# Mutating a nanobody against the toxin RelE

Target, the addiction module toxin RelE from Betaproteobacteria: MPKRTAPSKAASTAAPPVAEARVFKTAWFARAARKRGITDPELCKAMKEVMEGKADPLGGGVWKKRLNDNMDRSIIAAKGEKNWIFMFLFMKKDRENIDKAEETHFKKLAGSYALLTPAAITALLKSSDFVEICHEEC

Starting binder, a 117-residue nanobody: QVQLQESGGGLVQAGGSLRLSCKASGIILRSAFVTWYRQAPGKERELVALIGERGGPYTVDSVKGRFTISRDNVQNTVYLEMNNLKPEDTAVYYCNAQNHDRRQAYWGQGTQVTVSS

Predicted complex (target, then binder):
Amino acid sequence: MPKRTAPSKAASTAAPPVAEARVFKTAWFARAARKRGITDPELCKAMKEVMEGKADPLGGGVWKKRLNDNMDRSIIAAKGEKNWIFMFLFMKKDRENIDKAEETHFKKLAGSYALLTPAAITALLKSSDFVEICHEEC
Amino acid sequence: QVQLQESGGGLVQAGGSLRLSCKASGIILRSAFVTWYRQAPGKERELVALIGERGGPYTVDSVKGRFTISRDNVQNTVYLEMNNLKPEDTAVYYCNAQNHDRRQAYWGQGTQVTVSS
């Protein structure tokens, strides 16, 4: 019963840390996270949980995730075919949630990111408009 | 109240040139992430060119050397200069801008480019 390129079997539920998925921050998100002291390991843990469905789906490939147990920070991320992009960060002290118009705009933005080719992503990395994370061994 | 208006499309013979404009009101394009996409009849929307908030322009391989994206901060406008146009460039062209200071993105309504052989 061999598999060819079958996914892992024993850890059927664990999100693969993802030989296949790539994780990015937009330049804006990277600055916002740095300003708030949110580290890449924290973001990678959060994104793993998003990939496992432990986050709020907003539709259109858009996800909302509260960071850590104190729940004072939330991120908005987009899912493409194999790419995950952190798009937005907000603090509960600044606002309780995104509004409906913002949600609609995030869905449109996620759609745009889903159209990015690997070559376009490479160019965005070269210009530092995107930053790739979560390559590291844990 | 934010609007992106594409203009500059039209009918042109193969080998010709057009310059598309994406003019914004209600947002500042100086540090925005701006992308041109196109959609031909019966096909999915595809990336054509982008210019990042830090200014590194990119065009896809199929138009590299023929299309140039640029930004005019005085006019609050992003341009797509298209040279040596081919019939396969026929499509509706859309601009998309992500607001640098906000968590929003906007699309224009599109401008038709038709390249006759």

The site lay mostly on target helices, around W28 and R31 and from A101 to S127, and extended to the loop residues S128 and D129. The nanobody's CDR2 began near target R31 and A119 to D129, and its CDR3 near target W28 and E102 to L109. Numbering is sequential along each chain and follows no antibody scheme.

All structures were modeled, and every statement about binding is a prediction drawn from them, not a measurement. Each design was made from, and compared with, the best so far, called the parent sequence.

1. With Q98K and H100R in CDR3, the nanobody was predicted to bind more weakly. Binder Q98 had rested against target L109, and binder H100 against target W28. The variant could not be placed reliably, but added positive charge may have been unwelcome near target R31 and K108.

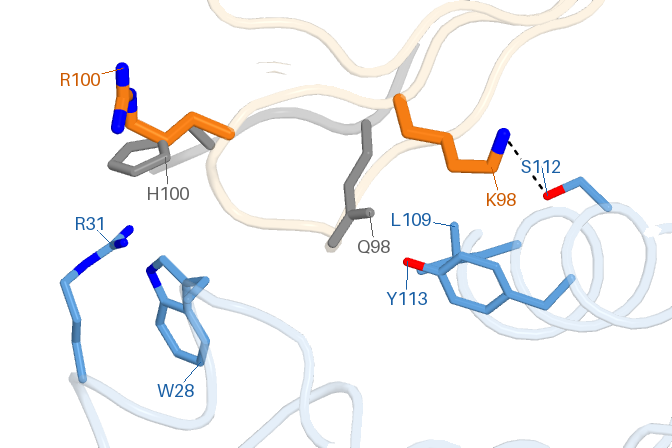
Q98K and H100R near target W28, R31 and L109, with old side chains gray, new ones orange and target residues blue. Only one of the repeated predictions is pictured each time, with dashes for its possible hydrogen bonds; the text counts only contacts that most of the models share.

2. Q104R and A105T in CDR3 improved predicted binding, and this design became the parent sequence. Binder Q104 had only grazed target E102 and H105, whereas the arginine lay against target A101. The threonine traded alanine's contact with target L109 for one with K108 and a hydrogen bond to H105. Its hydroxyl plausibly helped, though neither mutation was tried alone.

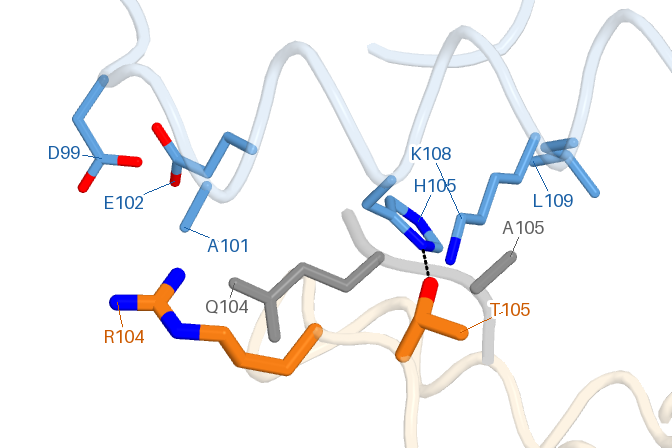
Q104R and A105T with target A101, H105, K108 and L109.

3. R54P in CDR2 was predicted to be strongly deleterious. The arginine had touched target A27, S128 and D129, with backbone-mediated hydrogen bonds to the last two. No dependable pose emerged. Proline lacks an amide hydrogen and restricts the backbone, so it probably disrupted this pairing.

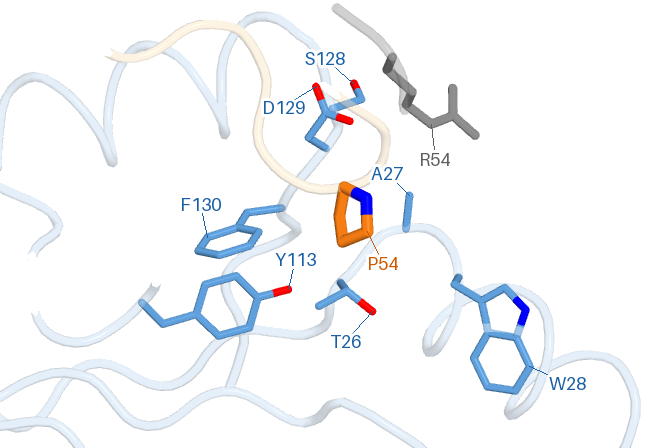
R54P laid onto the parent's pose, near target A27, S128 and D129.

4. Predicted binding fell sharply with E53D in CDR2 and R104H in CDR3. Binder E53 had hydrogen-bonded to the backbone of target W28 and, through its own backbone, to target D129, while binder R104 had met target A101. Both replacements have less reach, a possible cause that the uncertain model could not confirm.

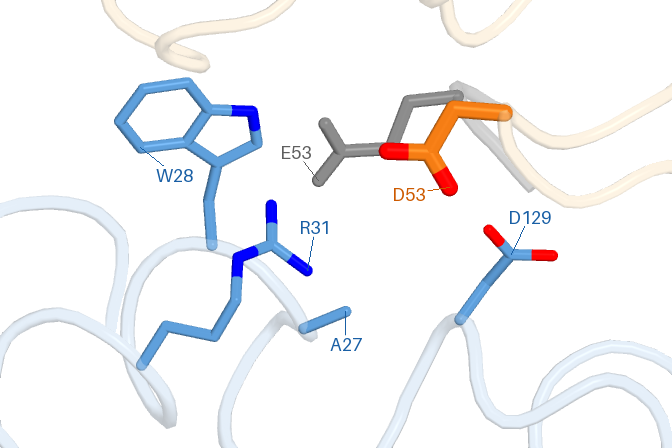
E53D with target A27, W28, R31 and D129.

5. F33L in CDR1 and G56R in CDR2 left predicted binding essentially unchanged, so the parent sequence stayed. Binder residue 33 shifted from target L109 and Y113 to L124. The new arginine reached target K126 and S127, but binder residues 54 and 56 lost their backbone hydrogen bonds to target D129. Gains and losses may have canceled.

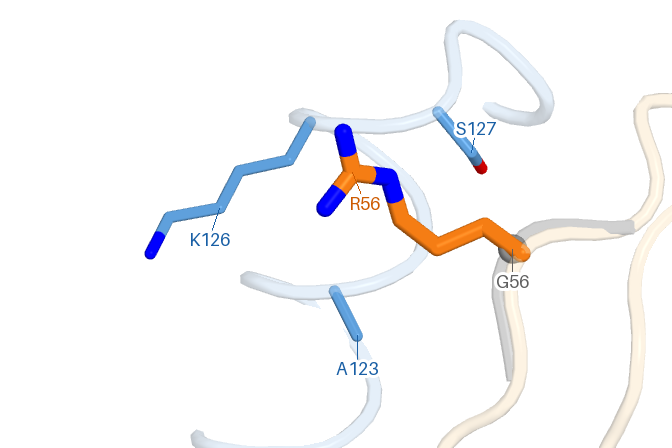
G56R near target A123, K126 and S127, with the old binder laid onto the new pose.

6. N99D in CDR3 was predicted to be neutral and was not kept. Both asparagine and aspartate only brushed target H105, which probably left the new charge little to act on.

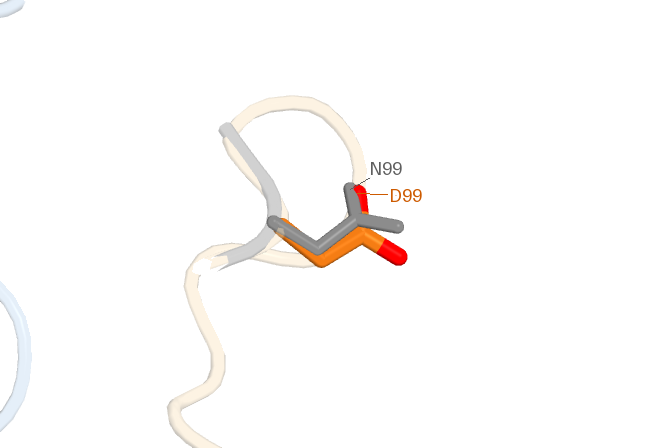
N99D, with no target residue close enough to draw.

7. The CDR2 mutation Y58I reduced predicted binding. The tyrosine had lain against target A120, and the variant's placement was uncertain. Isoleucine is also hydrophobic, but its branched shape may have covered this helix surface less well than a flat ring.

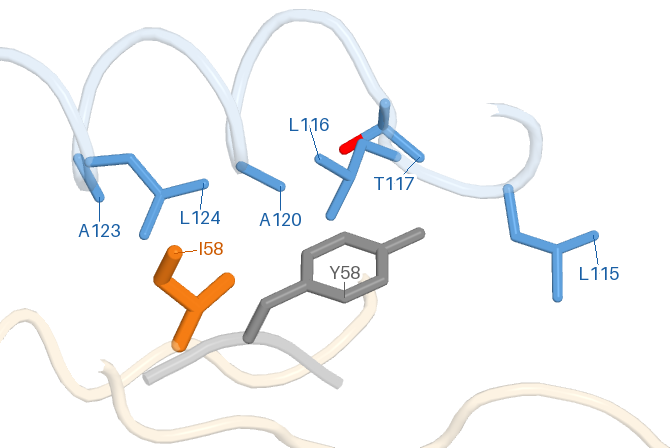
Y58I near target L115, T117, A120 and A123.

8. A design carrying G52E and G56P in CDR2 and R103K in CDR3 was predicted to bind much more weakly. Binder G52 had skirted target D129, and the G56 backbone had hydrogen-bonded to it. Binder R103 had lain against target F88 and F106 and formed a salt bridge with E102. With no trustworthy pose, charge repulsion, a stiffened loop and loss of arginine's flat guanidinium group were all possible causes.

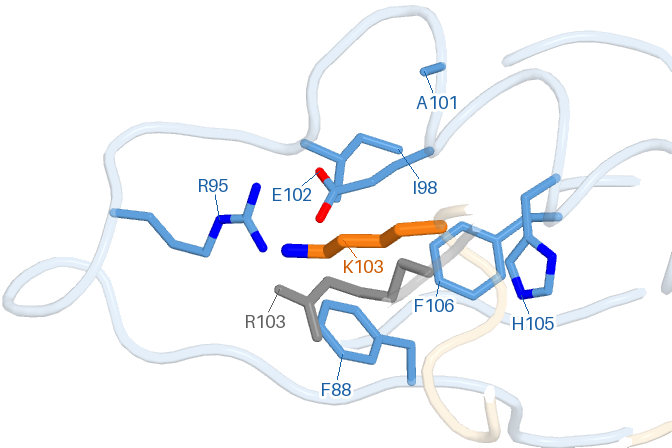
R103K laid onto the parent's pose, among target F88, R95, E102 and F106.

9. G52S and E53L in CDR2 were together predicted to be deleterious, and the model settled on no clear arrangement. Serine may have crowded the space beside target D129. Leucine's side chain also cannot form hydrogen bonds, whereas binder E53 had made one to the backbone of target W28.

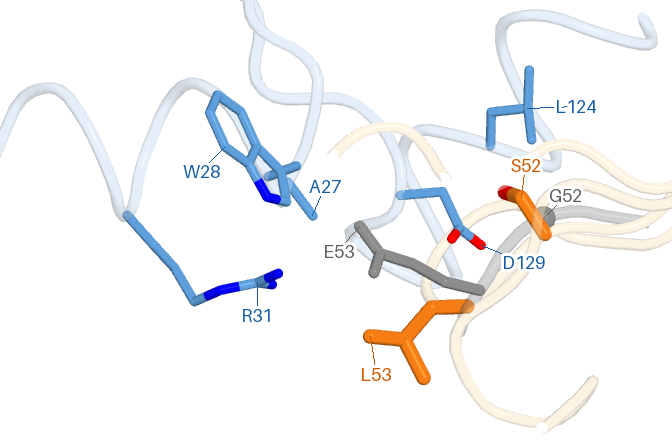
G52S and E53L laid onto the parent's pose, near target W28, R31 and D129.

10. With H100Q in CDR3, the nanobody was predicted to bind more tightly, giving a new parent sequence. Glutamine kept histidine's contact with target W28 and added hydrogen bonds to target H105 and the M87 backbone. Binder Q98 also gained one to the backbone of target K108. The flexible amide apparently reached partners that the ring had not.

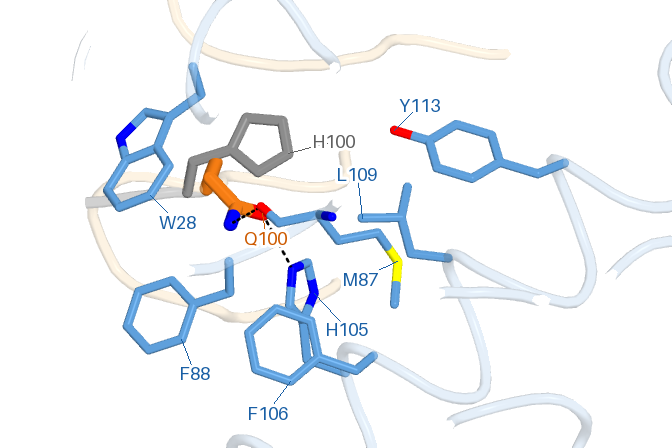
H100Q with target W28, M87 and H105.

11. Combining G52I and Y58A in CDR2 with D101S in CDR3 greatly reduced predicted binding. Binder Y58 had covered target A119 and A120 and hydrogen-bonded to T117, and binder D101 had hydrogen-bonded to target W28. The variant had no convincing pose. Shrinking these side chains, or adding bulk at binder position 52 beside target D129, could have been responsible.

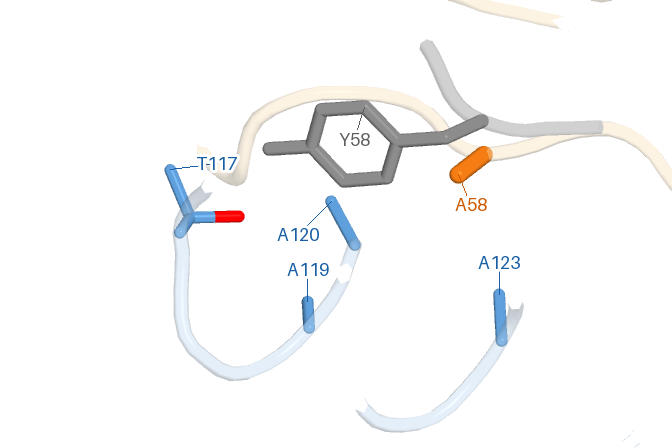
Y58A with target T117, A119, A120 and A123.

12. V34M in CDR1 and Q98D in CDR3 greatly improved predicted binding, and both were carried forward. Binder residue 34 had no lasting target contact before or after. Binder Q98 had hydrogen-bonded to target S112 and the K108 backbone, whereas the aspartate formed a salt bridge with K108 and stayed against L109. Binder N96 gained a hydrogen bond to target K108, and CDR2 gained bonds to target S127, although binder Q100 lost its bonds to target M87 and H105. Charge pairing was the likeliest explanation, but an indirect effect of M34 remained possible.

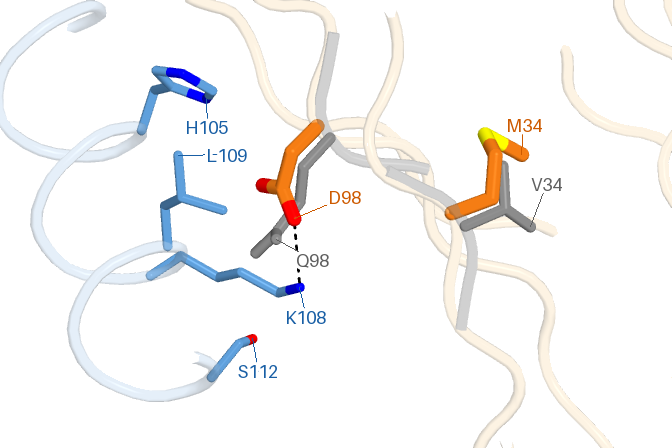
Q98D and V34M with target H105, K108, L109 and S112.

13. D101M in CDR3 was predicted to weaken binding. Aspartate had hydrogen-bonded to target W28, while methionine found no stable contact, and binder R103 lost touch with target H105. A good hydrogen-bond acceptor seemed more useful here than hydrophobic bulk.

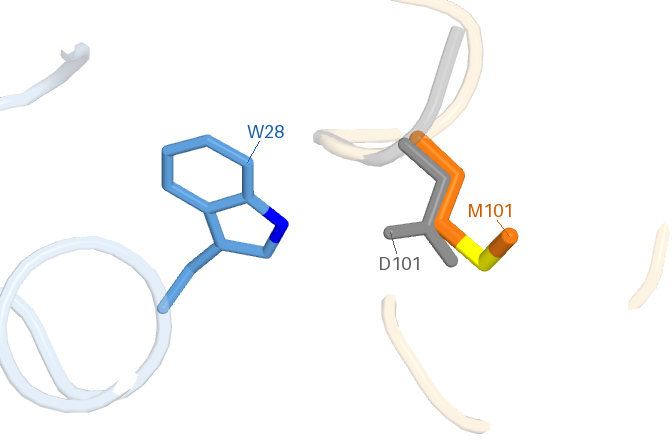
D101M beside target W28.

14. Predicted binding was reduced by S31E in CDR1 with D101P in CDR3. Binder S31 had made no steady contact, and the glutamate only grazed target W28. Proline rested against that tryptophan but could not replace aspartate's hydrogen bond, in line with design 13. CDR2 also lost contacts with target A27 and S127.

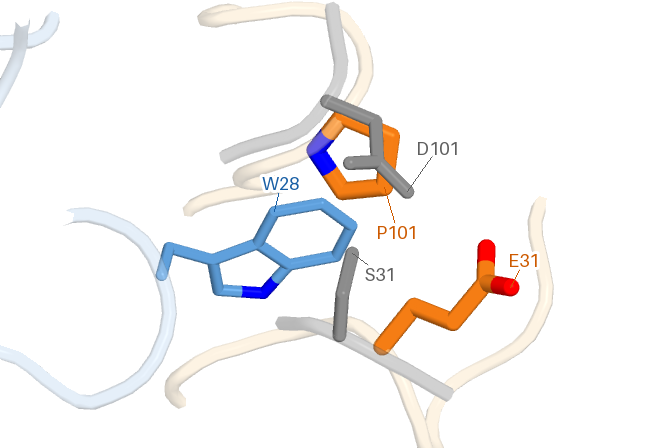
S31E and D101P beside target W28.

15. The design with Y58D in CDR2 and T105A in CDR3 was predicted to bind far more weakly. The aspartate still touched target A120 but lost tyrosine's contacts with T117 and A119. The alanine touched target H105 without threonine's hydrogen bond or its contact with K108. Binder G56 also lost its bond to target D129. Putting a charge on a largely nonpolar patch was probably costly, though the reversion may have contributed.

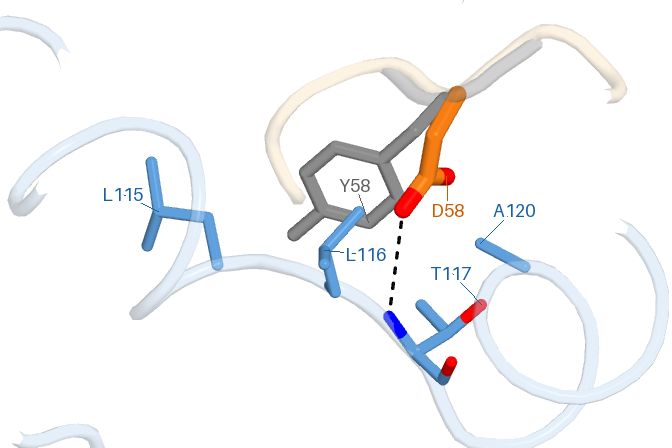
Y58D near target L115, T117 and A120, with the old binder laid onto the new pose.

16. F33V in CDR1, Y58F in CDR2 and N99D in CDR3 were together predicted to be beneficial and entered the parent sequence. Phenylalanine gave up the hydrogen bond to target T117 and lay against L115, L116 and A120, suggesting that the ring mattered more than the hydroxyl. Valine kept target L109 but released Y113, which binder L50 now contacted. Binder T35 and Y37 gained contacts with target K108, while binder T105 lost its hydrogen bond to target H105. N99D, neutral in design 6, again made only slight contact.

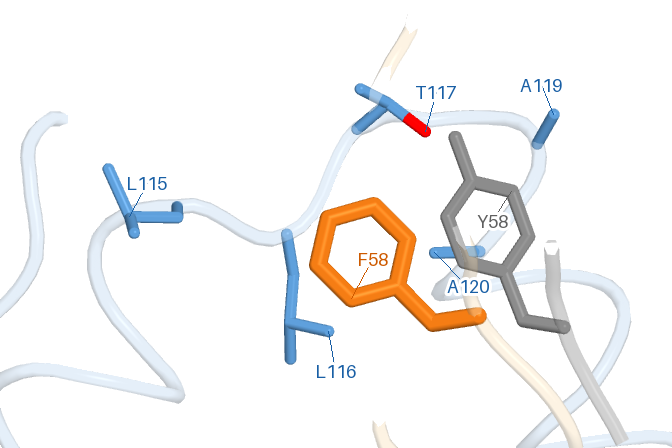
Y58F with target L115, L116, T117 and A120.

17. L50S and G55N in CDR2, with D98L in CDR3, were predicted to be strongly deleterious. Binder L50 had contacted target Y113, the G55 backbone had hydrogen-bonded to target D129, and binder D98 had paired with target K108. Leucine cannot make that salt bridge, but without a credible pose the loss could not be assigned to one mutation.

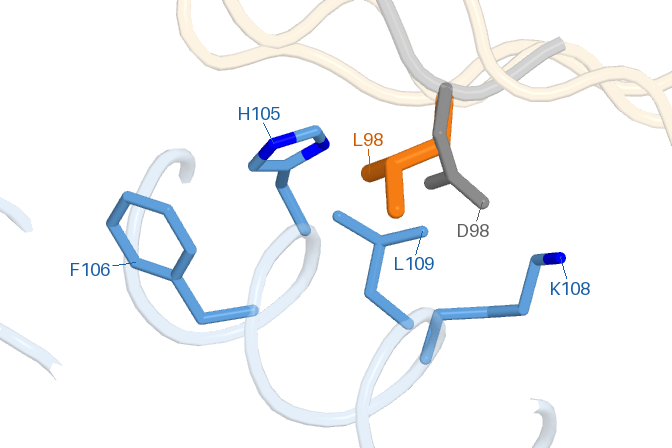
D98L laid onto the parent's pose, near target H105, K108 and L109.

Design 16 was the best overall, with a confidently modeled interface and much tighter predicted binding than the starting nanobody. It carried F33V, V34M, Y58F, Q98D, N99D, H100Q, Q104R and A105T.

Final sequence: QVQLQESGGGLVQAGGSLRLSCKASGIILRSAVMTWYRQAPGKERELVALIGERGGPFTVDSVKGRFTISRDNVQNTVYLEMNNLKPEDTAVYYCNADDQDRRRTYWGQGTQVTVSS

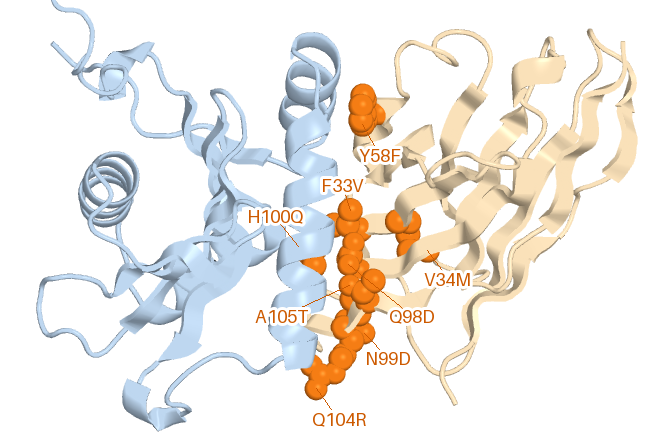
The final complex, with the target pale blue, the binder pale orange and side chains that differ from the start as orange spheres.

Against RelE, the predictions favored surrounding target K108 with polar partners: an aspartate at binder position 98, supported by T35 and N96. Around target W28, they favored glutamine at binder position 100 and a hydrogen-bonding aspartate at 101. The best design also kept binder R103 against target F88, E102 and F106, with R104 pairing with target D99 and T105 resting against target K108. Its nonpolar contacts came from an aromatic ring at binder position 58, facing target L115, L116 and A120, and from binder V33 and L50, facing target L109 and Y113.

In CDR2, the predictions favored keeping E53, which paired with target R31, along with R54 and the flexible glycines whose backbones met target S127 and D129. They argued against proline in this loop, nonaromatic residues at binder position 58, nonpolar residues at 101, and lysine or leucine at 98, although many of these were tried only alongside other mutations.